Side-chain changes in a minibinder against aminoglycoside phosphotransferase

The starting design is a 93-residue minibinder that rests two strands and nearby loops against its target, an aminoglycoside phosphotransferase from Actinomycetes. Nothing here is measured in a lab: structures and outcomes alike are computed.

Target sequence: MHPQLALALEPVLRDLRATGGPLPRVVPSDWPGDGGVAGAMLWHSDGSGSGISVVLDRPAAEQVAHVTDVVHDWVVEELWGTAPTNWPPCPGHPESHPLEVRRSGDAVEWVCPADGTAVRRVGDLG

Starting design: MLRVEARARIARNPDGELQARILLRDAETNAPVGVVEVYSDNMPEEDLRRLVEEVEATDGAFEVDIQEDSGERVRVTFTSPDGTITVRARLKR

The binder's first strand pairs with a target strand through backbone hydrogen bonds, from binder I10 and R12 to target G51 and G49. Four binder arginines face an acidic target helix: R7 forms a salt bridge with D69, R25 with D73, and both R9 and R21 with E77. Among them, binder L23 lies against target D73 and V76. In a binder loop, N30 hydrogen-bonds to the backbone of target L99, and P32 nestles against target V76, W80 and P98.

Each round makes one change to the parent, meaning the best binder so far.

Round 1. For R25H, the model expects binding to fall. In the parent, R25 on the second strand lies against target H72, hydrogen-bonds to it and forms a salt bridge with target D73. Histidine is shorter and mostly uncharged, so it probably cannot do the same work. The variant cannot be placed reliably on the target, which leaves its contacts unknown. R25 stays.

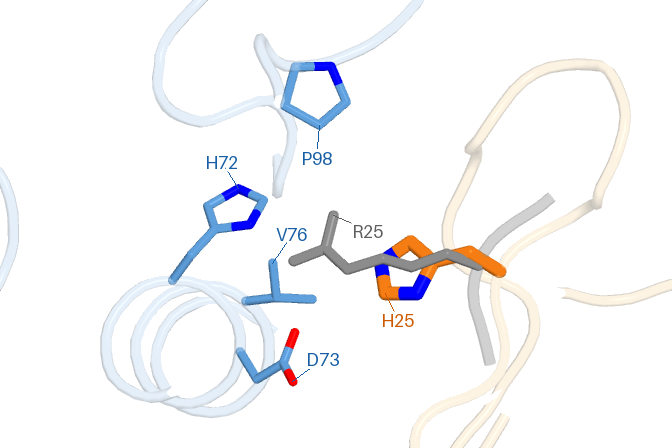
R25H beside target H72, D73, V76 and P98, with the old side chain in gray, the new one in orange and target residues in blue. In every panel, a dashed line is a polar contact in that particular model; some don't hold up in repeat predictions, and the text doesn't count them.

Round 2. Against the parent, the A31D variant loses on predicted affinity. Binder A31 sits in a loop and grazes target S96 and P98, while aspartate makes similarly faint contact with target H97 and P98. The contacts explain little, though a carboxylate may be costly to hold near this surface without a partner. The parent keeps alanine.

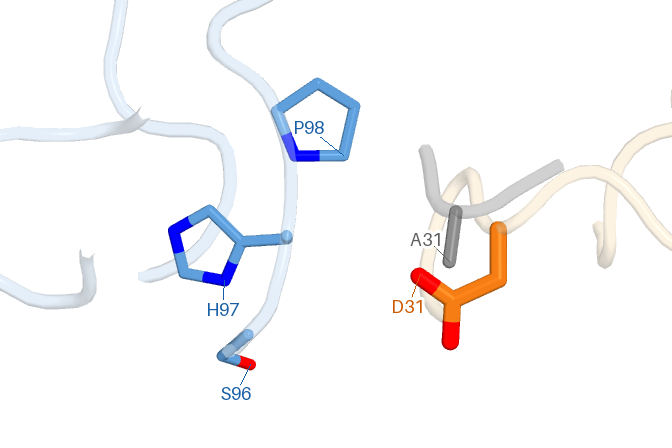
A31D beside target S96, H97 and P98.

Round 3. With N13G in place, the binder is predicted to hold the target about as well as before. Either residue at this first-strand position only skims target G47 and S48, which suggests that the amide contributes little. Binder R12 gains packing against target W43, and binder R21 against target E77, without a net benefit. The change is not kept.

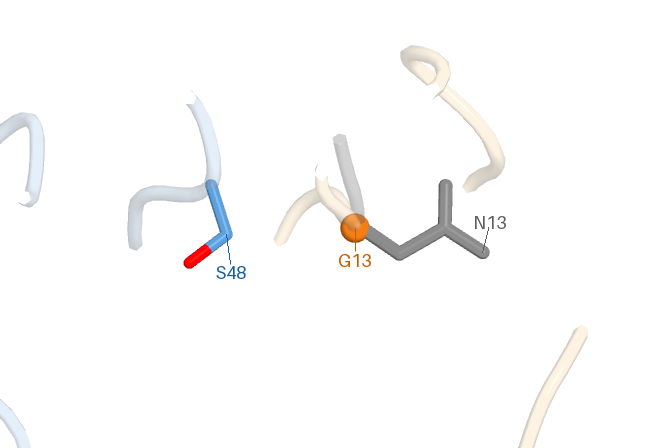
N13G beside target S48.

Round 4. L23R is, by prediction, a probable impairment, and a large one. The parent's leucine extends from the second strand to lie against target D73 and V76. Arginine might seem suited to an acidic helix, but this spot probably calls for a compact, nonpolar side chain. No dependable model of the variant's complex is available to check that reading. L23 stays.

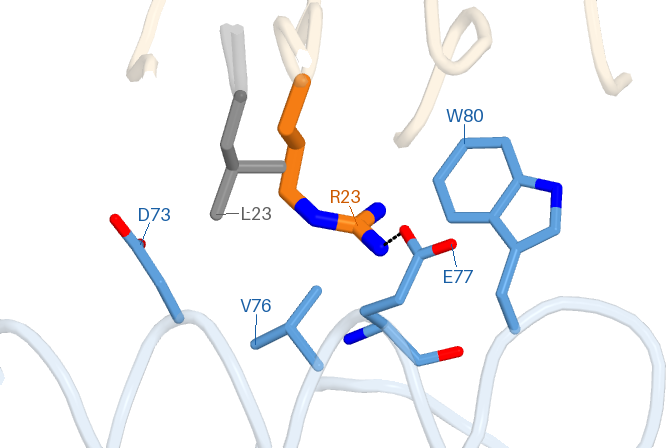
L23R with target D73, V76, E77 and W80.

Round 5. The R12V variant is predicted to perform better than the parent. Both residues make the same backbone hydrogen bond to target G49, so the contacts do not account for the gain. One reasonable inference is that valine, whose beta-branched side chain favors an extended backbone, steadies the binder strand where it pairs with the target. R12V becomes part of the parent.

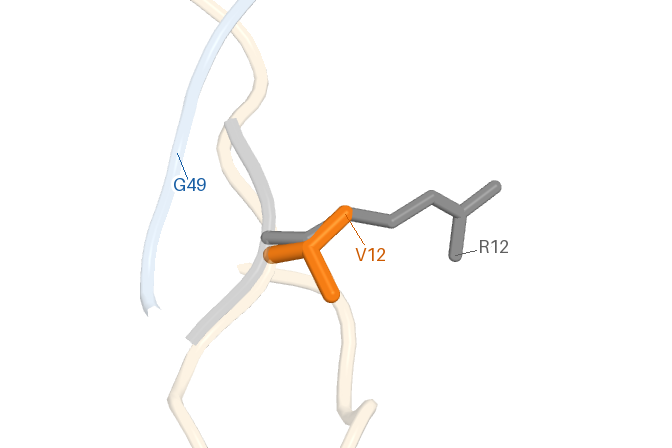
R12V beside target G49.

Round 6. For R7N, the model expects binding to hold. In the current parent, R7 on the first strand forms salt bridges with both target D69 and D73. Asparagine replaces these with a hydrogen bond to D73. Elsewhere, binder I10 and A11 pick up contacts with target G51 and S50, while binder V35 loses its packing against target W80. The salt bridges appear dispensable, but with no gain, R7 stays.

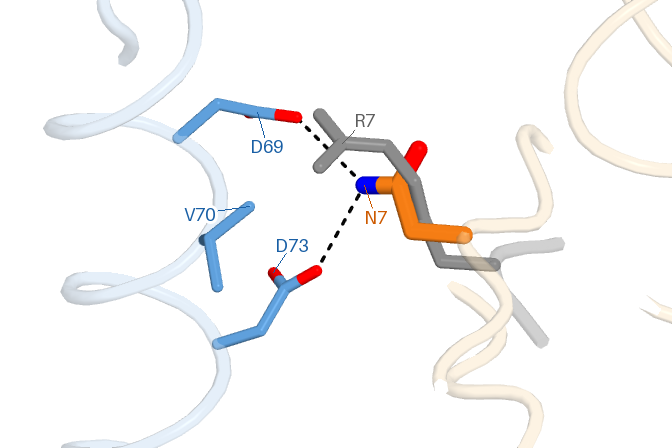
R7N with target D69, V70 and D73.

Round 7. Against the parent, R9D loses on modelled affinity. Binder R9 links two parts of the target, hydrogen-bonding to S50 on the strand and pairing with E77 on the helix. Aspartate only brushes target S50 and G51, and binder P32 also loses its packing against target W80. The shorter reach and the reversed charge near an acidic helix probably both count against it. The change is dropped.

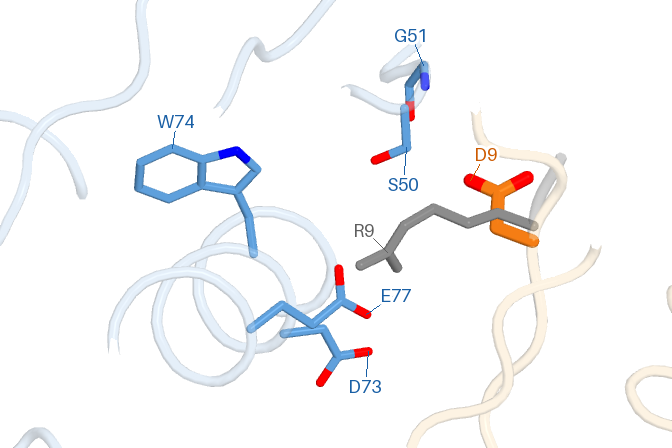
R9D with target S50, G51, D73, W74 and E77.

Round 8. With R21Q in place, predicted binding is far worse. From the second strand, the parent's R21 hydrogen-bonds to target S48 and forms a salt bridge with target E77. Glutamine keeps neither bond and makes only glancing contact with target S50 and E77. Binder A11 gains packing against target S50, but binder V35 loses it against target W80. The missing polar bonds are a likely cause, and R21 stays.

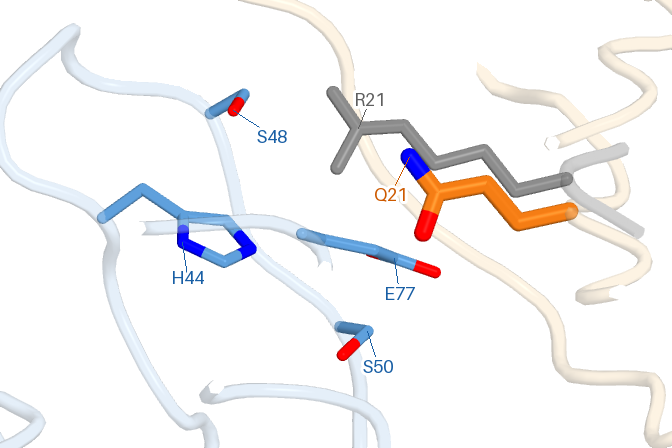
R21Q with target H44, S48, S50 and E77.

Round 9. R21S is a probable wash for predicted binding. Serine gives up the arginine's charge and its bond to target S48, yet makes its own hydrogen bond to target E77. Set beside glutamine, this suggests that a well-placed polar bond to E77 matters more here than length or positive charge. The parent is unchanged.

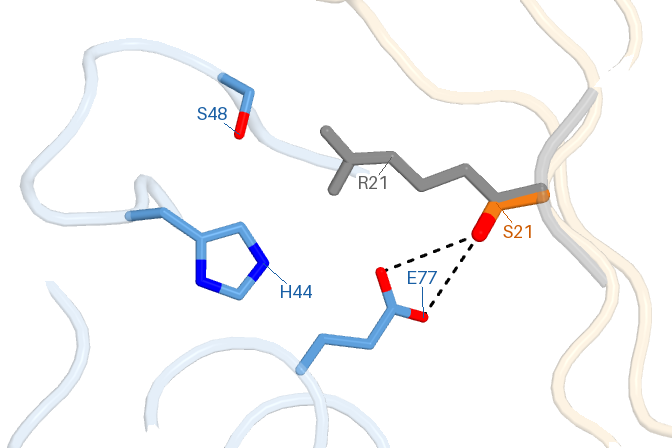
R21S with target H44, S48 and E77.

Round 10. The L23K variant is predicted to perform far worse than the parent. Lysine forms a salt bridge with target D73 but gives up leucine's contact with target V76. Meanwhile binder R25 loses its own bridge to D73, and binder R7 and P14 lose packing against target D69 and D46, respectively. Together with L23R, this suggests that a positive charge is a poor trade for nonpolar packing here, especially if it displaces a neighbor's interaction. Leucine remains.

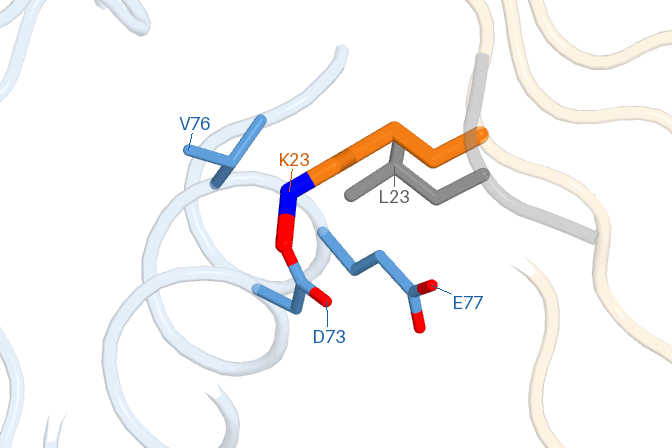
L23K with target D73, V76 and E77.

Round 11. For R21Y, the model expects binding to fall. Tyrosine leans against target E77 but replaces neither the arginine's salt bridge to it nor the hydrogen bond to target S48. This fits the idea that position 21 needs a polar bond to E77, which arginine and serine supply. The ring's packing may explain why tyrosine costs less than glutamine. R21 is retained.

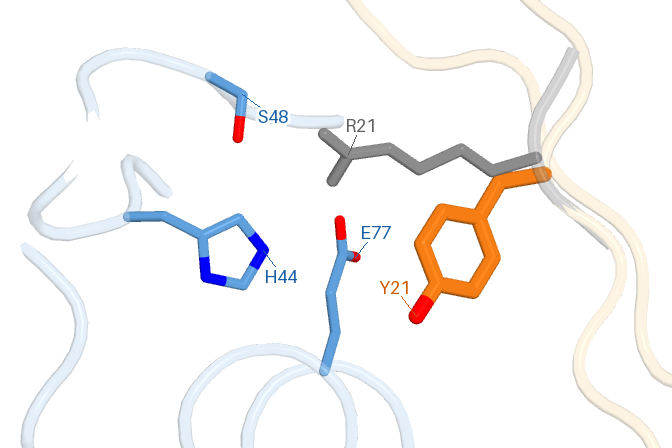
R21Y with target H44, S48 and E77.

Round 12. Against the parent, R7E loses on computed affinity. Glutamate puts a negative charge close to target D69 and D73, the arginine's former partners. Binder P14 and V35 also lose packing against target D46 and W80, respectively. Since neutral asparagine is tolerated here, repulsion is a likelier cause than the loss of the salt bridges alone. The change is set aside.

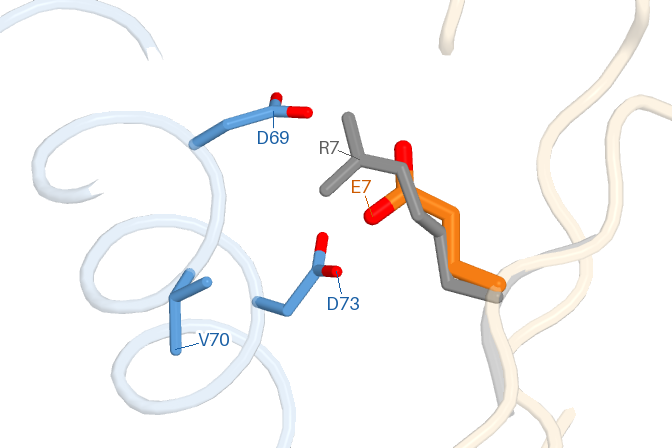
R7E with target D69, V70 and D73.

Round 13. With R7V in place, the binder is expected to bind about the same. Valine scarcely reaches target D73 and cannot form the arginine's salt bridges, and binder N30 loses its packing against target E100. Position 7 thus seems to accept positive, polar and nonpolar side chains, objecting only to the acidic one among those tried. The parent keeps R7.

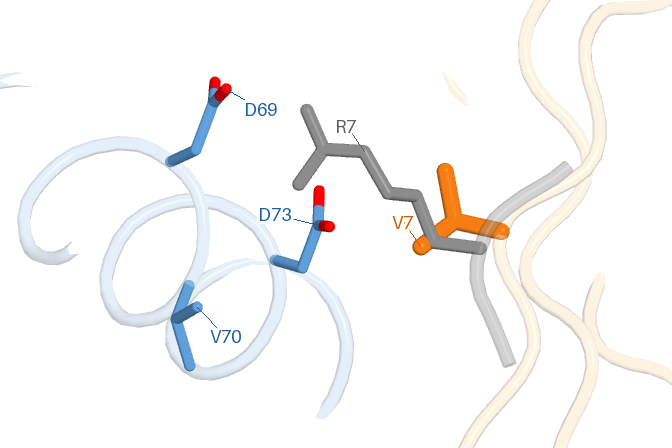
R7V with target D69, V70 and D73.

Round 14. P14Y is a probable impairment to modelled binding. The parent's proline, in the loop after the first strand, fits against target D46 and S48. Tyrosine is larger but only skirts target D46, G47 and S48. Proline's ring restricts the backbone, so it may hold the loop in a shape that suits this surface. P14 stays.

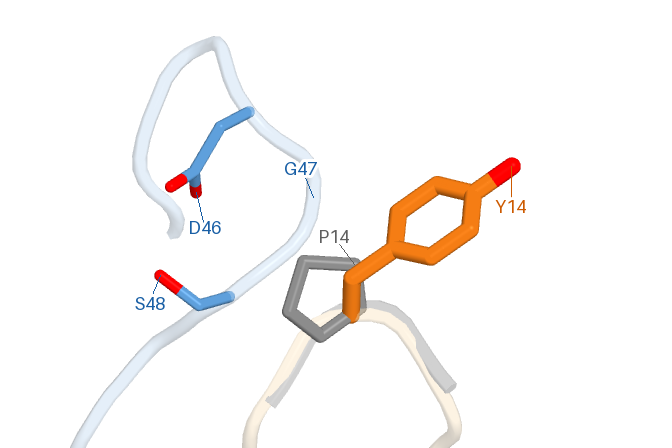
P14Y with target D46, G47 and S48.

Round 15. The K92D variant is predicted to perform on par with the parent. On the binder's sixth strand, lysine and aspartate both rest against target W80, so the sign of the charge seems to matter little here. Binder P32 gains contact with target T85, while binder P14 loses its packing against target D46. The change is not carried forward.

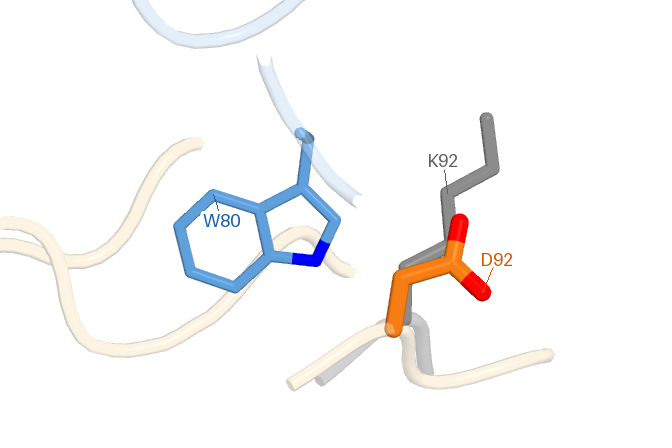
K92D beside target W80.

Round 16. For A11V, the model expects binding to rise sharply. The parent's alanine lightly touches target G49 and S50, and valine adds only a faint contact with target S48. Elsewhere, binder R9 gains a hydrogen bond to target H44, and binder P32 and V35 gain packing against target T85 and E77. Binder R7 and P14 lose packing against target D69 and D46, and binder R21 loses its bond to target S48. These trades do not readily explain so large an effect, but valine may stabilize the pairing strand, as proposed for position 12. A11V joins R12V in the parent.

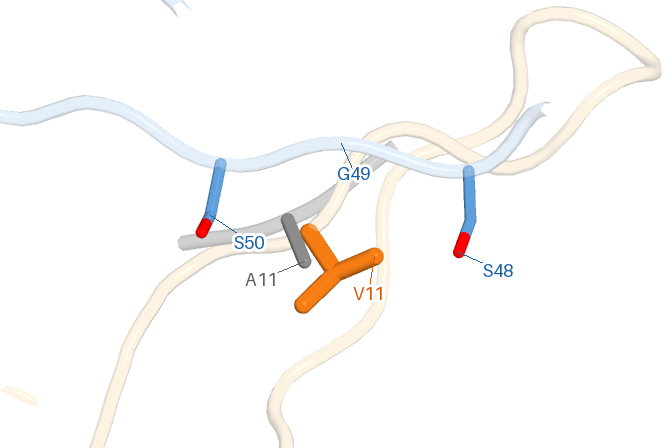
A11V with target S48, G49 and S50.

Round 17. Against this parent, V12S loses on predicted affinity. Serine keeps the backbone bond to target G49 and adds contact with target W43. Binder R21 and R25 gain contacts with target E77 and H72, while binder R9 loses its bond to target H44 and binder V35 its packing against E77. Valine outperforms both arginine and serine with the same backbone bond, which is consistent with strand preference being what counts. V12 stays.

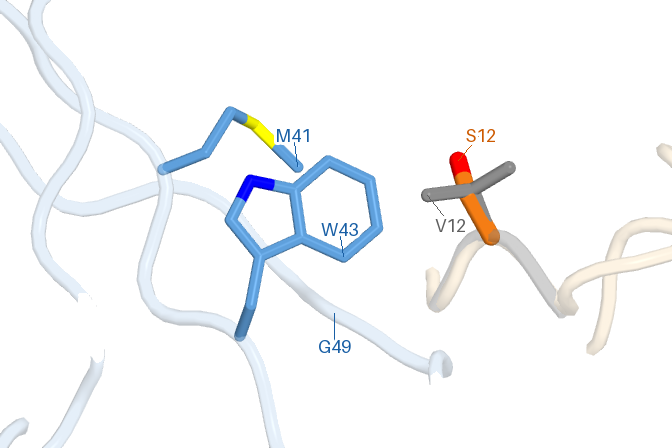
V12S with target M41, W43 and G49.

Round 18. With I10L in place, predicted binding is about the same. Either residue makes only marginal contact with target G49 and S50, so this first-strand side chain probably has little direct role at the interface. Binder R21 regains its hydrogen bond to target S48 and settles against target E77, with no clear benefit. The parent keeps isoleucine.

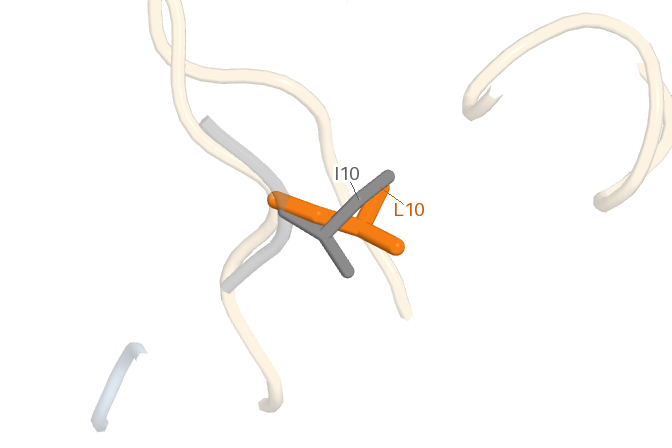
I10L, with no target residue close enough to be drawn.

Round 19. V35I is a probable improvement in computed binding. On the binder's third strand, valine and isoleucine both lie against target E77 and W80. The extra carbon may fill the space beside the tryptophan more snugly while preserving beta branching. Binder R21 also gains packing against E77, and binder R9 loses its hydrogen bond to target H44. The change is kept.

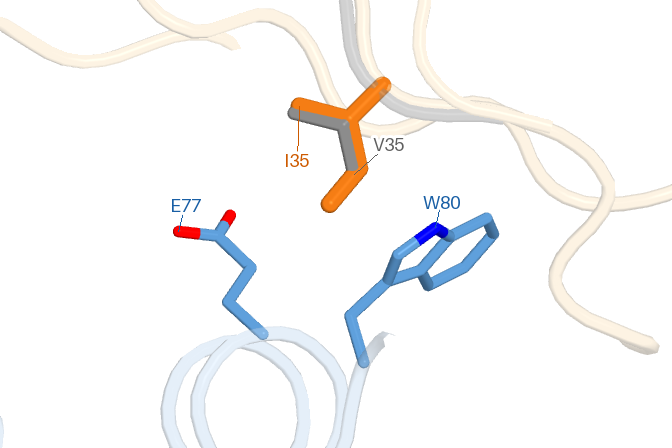
V35I with target E77 and W80.

The best design of the series is A11V/R12V/V35I. It is predicted to bind far better than the starting design, and its interface is modelled with confidence.

Final design: MLRVEARARIVVNPDGELQARILLRDAETNAPVGIVEVYSDNMPEEDLRRLVEEVEATDGAFEVDIQEDSGERVRVTFTSPDGTITVRARLKR

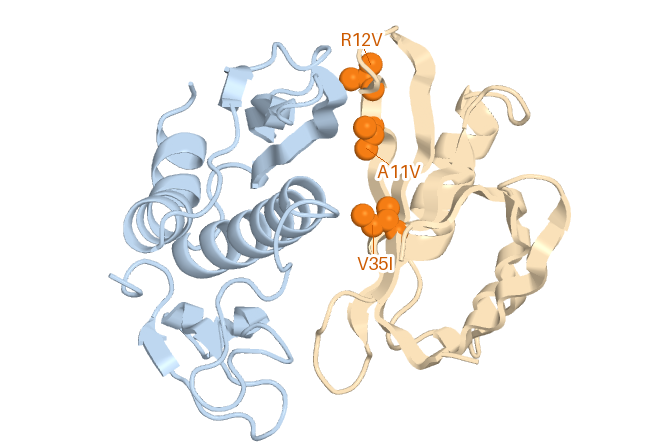
The whole final complex, with the target in pale blue, the binder in pale orange and the side chains of A11V/R12V/V35I as orange spheres.

The predictions favor a binder that pairs with the target strand around G49 and covers the neighboring acidic helix. On the pairing strand they prefer valine at binder positions 11 and 12, probably for its effect on the backbone, and in the following loop they prefer proline to tyrosine at 14. Against the helix they favor nonpolar packing, with leucine at binder position 23 on target D73 and V76, and isoleucine at 35 on target E77 and W80. Around that packing, they favor binder R9 paired with target E77, binder R25 paired with target D73, and a side chain at 21 that bonds to E77, as arginine and serine do. Binder N30 and P32 also sit in the final interface, but their importance is untested.

Binder positions 7, 10, 13 and 92 allow some latitude. The predictions argue against acidic residues at 7, 9 and 31, serine or arginine at 12, glutamine or tyrosine at 21, and histidine at 25. They strongly disfavor a long, positively charged side chain at 23, even with the target's acidic residues so close by.